A methionine on a helix of programmed cell death protein 5 lies at the centre of the target site, flanked by charged residues and with an isoleucine one turn further along. The binder is a helical minibinder of 71 residues. All structures and binding effects described here are computed, and none is measured.

Target sequence: MLDYQEDPSNEQQETKQREAEMRNSILAQVLDQAARARLSNLALVKPEKAKAVENYLIQMARFGQLGGKVSEQGLIEILEKVSQQTEKKTTVKFNRRKVLDSDEEDDDD

Starting binder: SMYEYRRLVRRVRRMIRRAERRGLREQERRLRRMLRMMQRLGPGPPTLMMDYQTLFFVLVRRVEAAEAAQQ

The starting binder surrounds that methionine, target M22, with side chains from helices 2 and 3, and helix 3 continues past target I26, Q29 and V30. Each trial makes one or more replacements in the template, the best design so far, and is compared with it.

## Trial 1: L41F

L41F, in helix 2, is expected to help, and the variant becomes the template. The leucine rests against target R18 and M22, with a backbone hydrogen bond to R18. Phenylalanine touches both and also reaches E21, probably because its broad ring covers more of the nonpolar stems of these side chains.

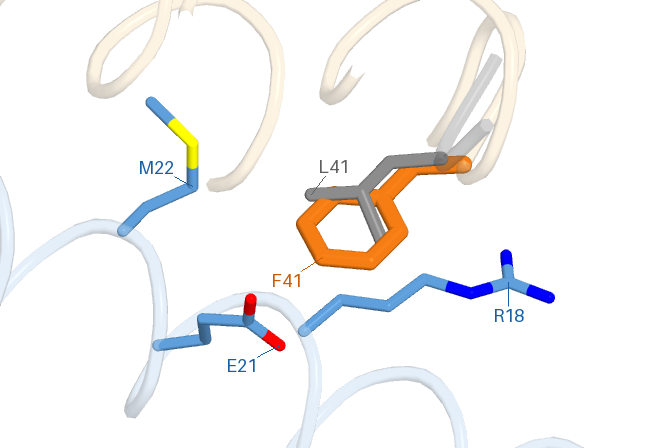
L41F beside target R18, E21 and M22, with the old side chain in gray, the new one in orange and target residues in blue. Throughout, dashed lines are the polar contacts of just the one model drawn; the discussion ignores those that don't recur across predictions.

## Trial 2: R30Q+L55V

Together, R30Q in helix 2 and L55V in helix 3 are expected to hurt badly. In the template, binder R30 sits near the like-charged target K69, while L55 lies against target M22, S25 and I26. The variant cannot be placed reliably on the target. Valine may be too short for this patch, but the effects of the two replacements cannot be separated.

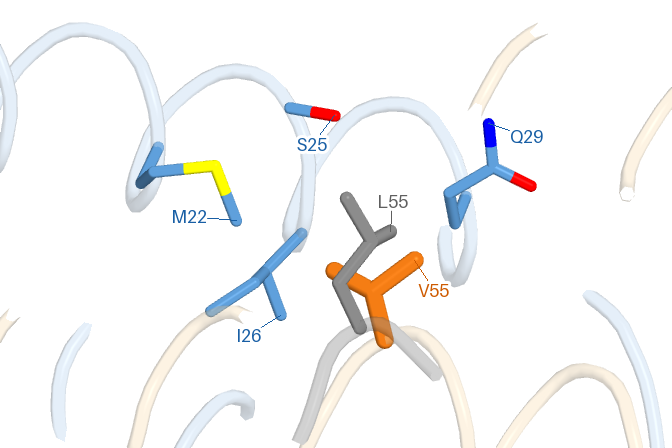
L55V with target M22, S25, I26 and Q29.

## Trial 3: M37W

Replacement M37W, in helix 2, is expected to hurt severely. The binder's methionine leans on target M22, whereas the tryptophan variant has no dependable binding pose. A rigid double ring may not fit where a flexible chain does.

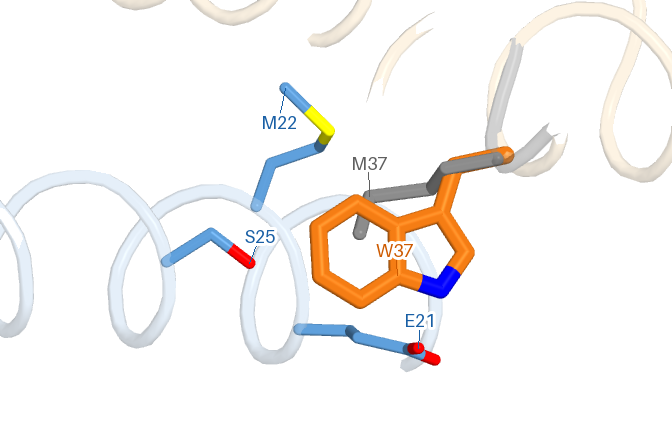
M37W, with the variant laid onto the template's pose, near target E21, M22 and S25.

## Trial 4: V58M

In helix 3, V58M is expected to hurt considerably. Methionine retains the valine's contact with target V30 and adds Q29, but binder L48 loses target E19 and binder F57 loses target G64. The longer side chain plausibly shifts the helix, so that a local gain costs packing elsewhere.

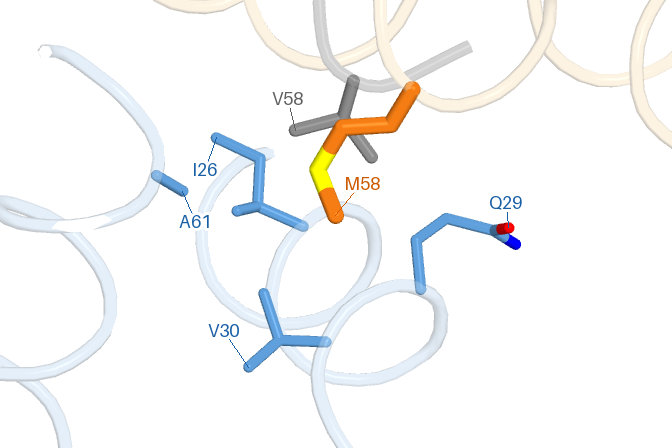
V58M among target I26, Q29, V30 and A61.

## Trial 5: F57R

Little change is expected from F57R, in helix 3, and it is not carried forward. The phenylalanine lies against target loop residue G64, while arginine only grazes target A61 and R62. Meanwhile binder R61 gains contact with target G64, and binder R62 with target K69, which may make up for the missing ring.

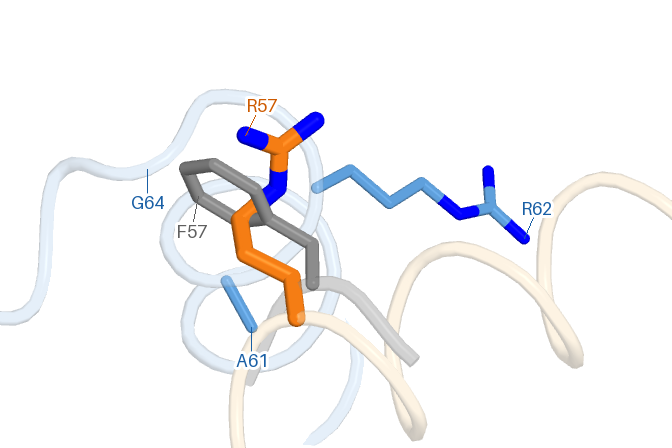
F57R near target A61, R62 and G64.

## Trial 6: R62I

R62I, in the binder's helix 3, is expected to hurt greatly. It removes a positive charge from beside target K69, yet no credible pose emerges. The contacts do not explain this, although a β-branched, nonpolar side chain may be ill suited to such polar surroundings.

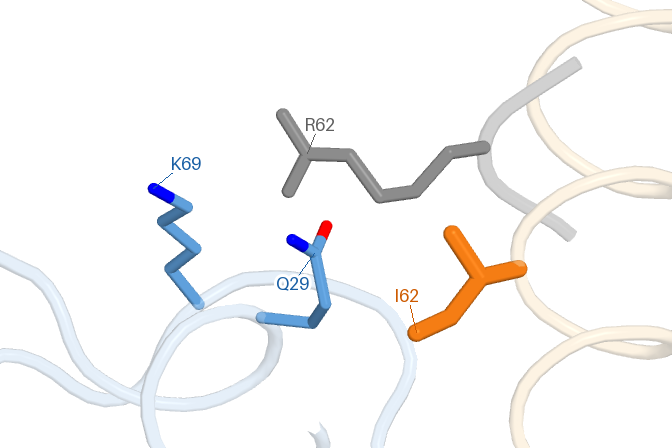
Binder R62I, with the variant superimposed on the template's pose, near target Q29 and K69.

## Trial 7: M37S+Y52W

The pair M37S+Y52W, in helices 2 and 3, is expected to hurt severely. Both original residues touch target M22, and the variant's placement is uncertain. Serine shortens one side chain while tryptophan enlarges the other, and either could spoil the fit around M22.

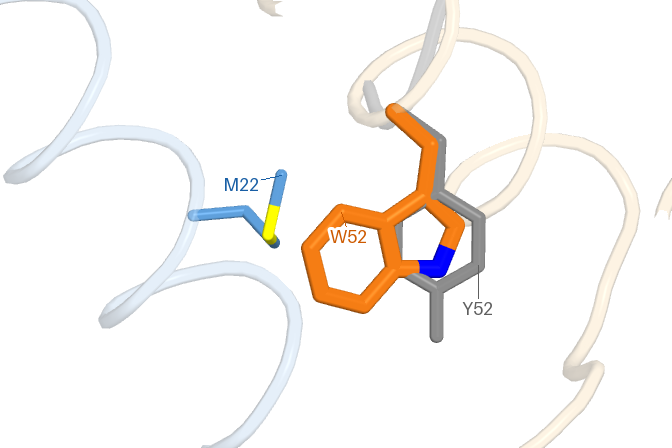
Y52W, with the variant laid onto the template's pose, beside target M22.

## Trial 8: M37Y

M37Y is expected to hurt badly. With tyrosine in place of the helix 2 methionine that meets target M22, the binder again has no reliable pose. Tryptophan, tyrosine and serine all fare poorly here, suggesting a need for a slender, flexible nonpolar chain, though serine is tested only in a pair.

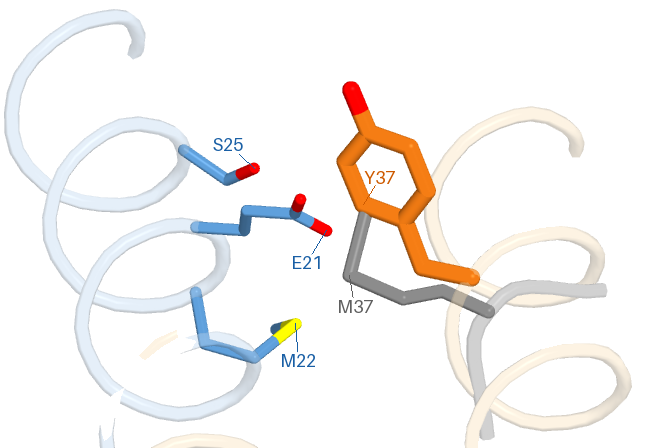
M37Y with target E21, M22 and S25.

## Trial 9: T47R

Near the start of helix 3, T47R is expected to make little difference, so the template stands. The threonine's hydrogen bond to target E19 gives way to a salt bridge and packing with the same residue. Binder L48 loses its own contact with E19, so the gains and losses may cancel.

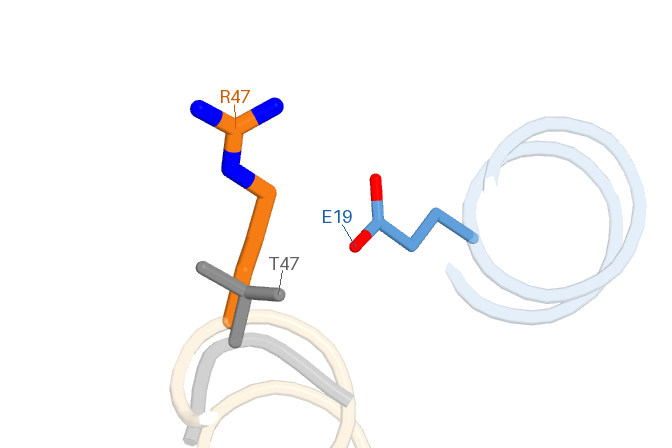
T47R beside target E19.

## Trial 10: R62Q

Binder replacement R62Q is expected to help and joins L41F in the template. Arginine at this helix 3 position holds a positive charge near target K69, whereas glutamine is neutral and hydrogen bonds to target Q29. Since isoleucine also removes the charge but fares much worse, the benefit probably depends on keeping a polar side chain that can pair with Q29.

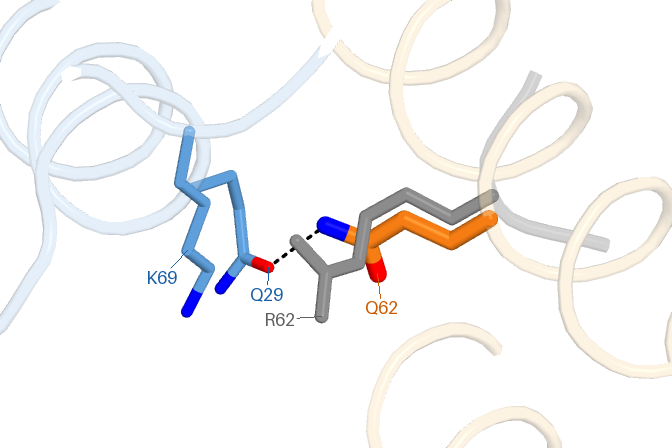
Binder R62Q with target Q29 and K69.

## Trial 11: L59R

L59R, in helix 3, is expected to hurt greatly. The leucine rests on target Q29, and the arginine variant yields no trustworthy complex. Losing nonpolar packing beside the new hydrogen bond, or adding charge to an already arginine-rich binder, may be responsible.

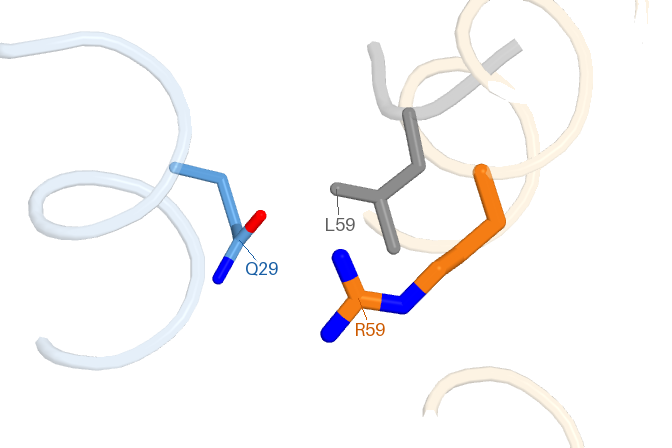
L59R beside target Q29.

## Trial 12: R30Y

The expected effect of R30Y, in helix 2, is neutral, and the template is unchanged. Tyrosine removes the like charge near target K69 and settles against target Q29. Binder V58 also gains contact with Q29, and binder Q62 hydrogen bonds to its backbone. The contacts do not explain why these additions bring no advantage.

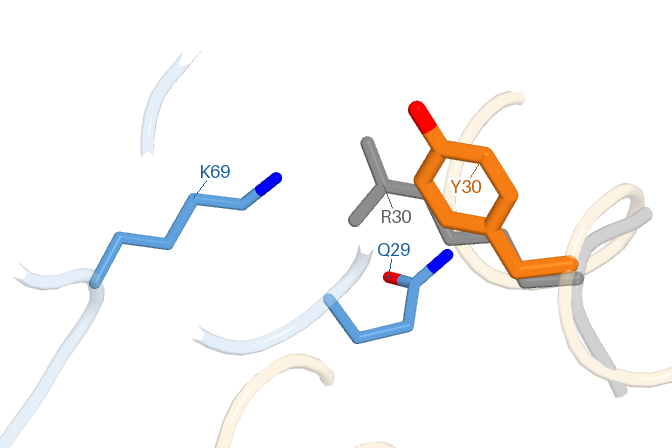
R30Y with target Q29 and K69.

## Trial 13: Y52F+L59R

Combining Y52F+L59R in helix 3 is expected to hurt severely. In the template, Y52 touches target M22 and L59 touches target Q29, but the variant cannot be positioned with confidence. L59R alone is enough for such a result, so the trial says little about the tyrosine's hydroxyl group.

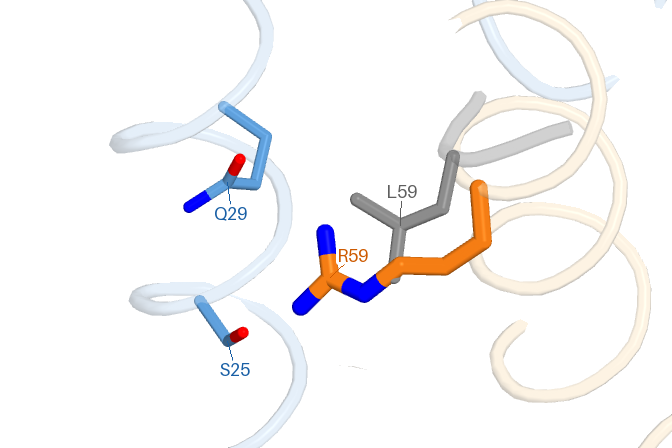
L59R near target S25 and Q29.

## Trial 14: V58F

V58F is expected to hurt a great deal. From helix 3, the ring reaches beyond target V30 to Q29, A61 and L66, but binder F57 loses target G64 and binder L59 loses target Q29. As with methionine, extra bulk appears to unseat other parts of the helix, which suggests that this position suits a compact side chain.

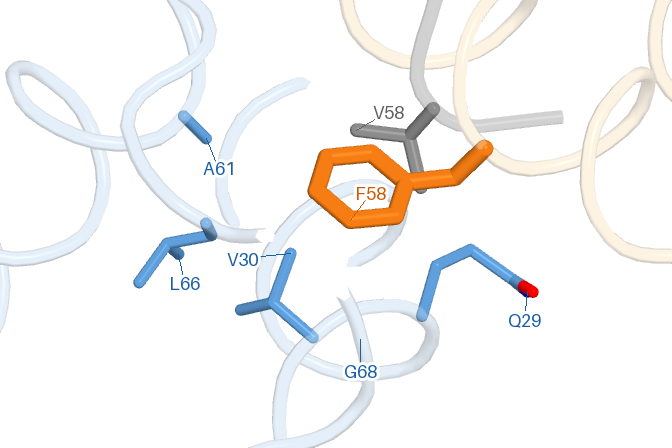
V58F among target Q29, V30, A61, L66 and G68.

## Trial 15: L55F

In the middle of helix 3, L55F is expected to hurt, though less than the replacements at position 58. Phenylalanine keeps the leucine's contacts with target M22, S25 and I26 and adds Q29. Those contacts alone do not account for the decline, but a flat ring may match this surface less well than leucine does.

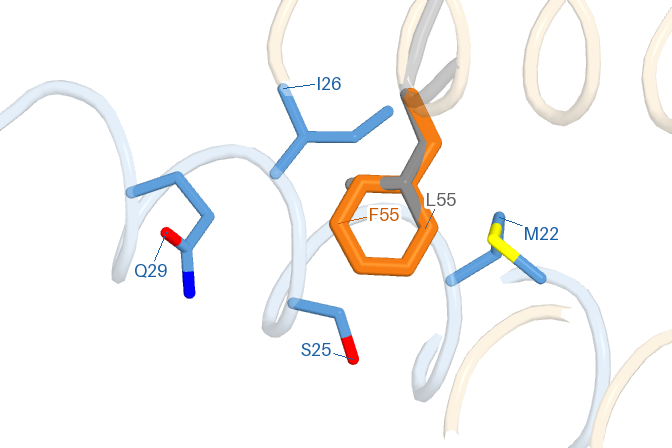
L55F, with the old binder laid onto the new pose, against target M22, S25, I26 and Q29.

## Trial 16: P45N+R61N

P45N+R61N is expected neither to help nor to hurt, and is not retained. In the loop before helix 3, proline's packing on target T15 gives way to an asparagine hydrogen bond with target E19, while binder T47 loses its bond to E19. In helix 3, R61 bonds to the backbone of target L66, whereas N61 has no stable partner. These outlying contacts seem exchangeable, although the two replacements could be offsetting each other.

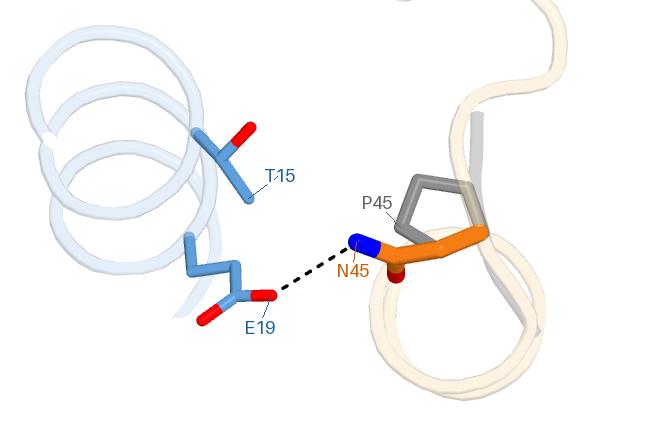
P45N with target T15 and E19.

## Trial 17: R30N+D51L

R30N+D51L is expected to help, and both replacements enter the template. In helix 3, D51 touches target M22 and I26 and forms a salt bridge with target R62. Leucine gives up that bridge and packs against target E19, M22, R23 and I26. In helix 2, N30 removes the like charge near target K69 and only brushes Q29.

Nonpolar packing beside M22 and I26 may be worth more than a salt bridge that requires partly burying a charge. The neutral result for R30Y is consistent with that reading, but neither replacement is tested alone, so the credit belongs to the pair.

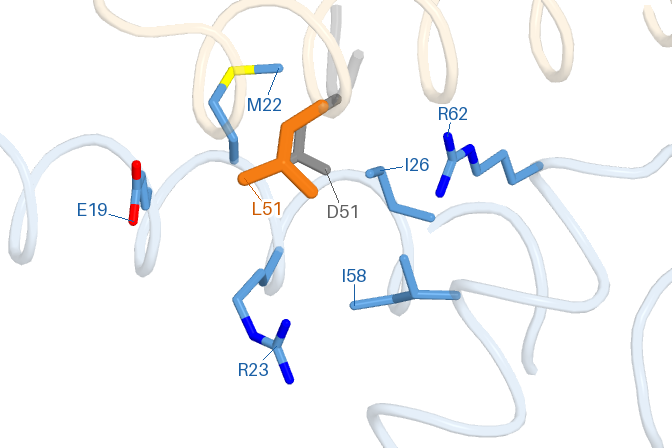
D51L among target E19, M22, R23, I26, I58 and R62.

## The resulting design

The best design overall carries R30N+L41F+D51L+R62Q. It is predicted to be far better than the starting binder, and its interface is modelled with confidence.

Final sequence: SMYEYRRLVRRVRRMIRRAERRGLREQERNLRRMLRMMQRFGPGPPTLMMLYQTLFFVLVRQVEAAEAAQQ

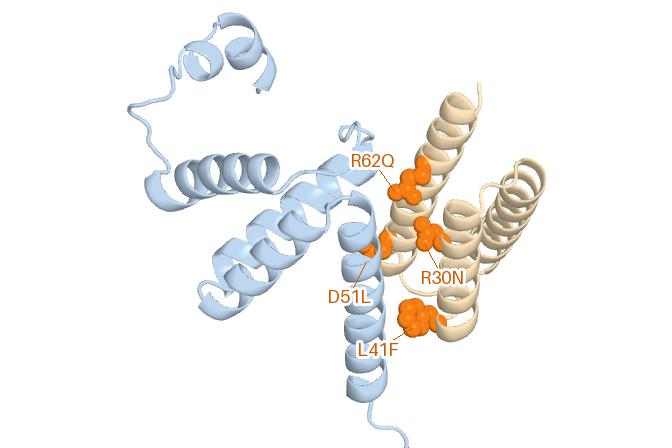
The whole final complex, with the target in pale blue, the binder in pale orange and side chains that differ from the start as orange spheres.

## What the target wants

The predictions favor a closely fitted, largely nonpolar face around target M22 and I26. On the binder, this means a flexible methionine at 37, an aromatic ring at 41 and leucines at 51 and 55, with the evidence for L51 coming from its pairing with N30. Binder Y52 and T54 complete this face. Further along, the preferred arrangement is a compact valine at 58 against target V30, with leucine at 59 and a neutral, hydrogen-bonding glutamine at 62 against target Q29.

At the edge, binder R40 pairs with target E21 and binder T47 with target E19. Binder positions 30, 47 and 57 appear more tolerant than the core, as do 45 and 61 when changed together.

The predictions disfavor large aromatic rings at binder position 37, phenylalanine at 55, added bulk at 58, arginine at 59 and isoleucine at 62. They favor side chains that fit while preserving their neighbours' packing over those that merely touch more of the target.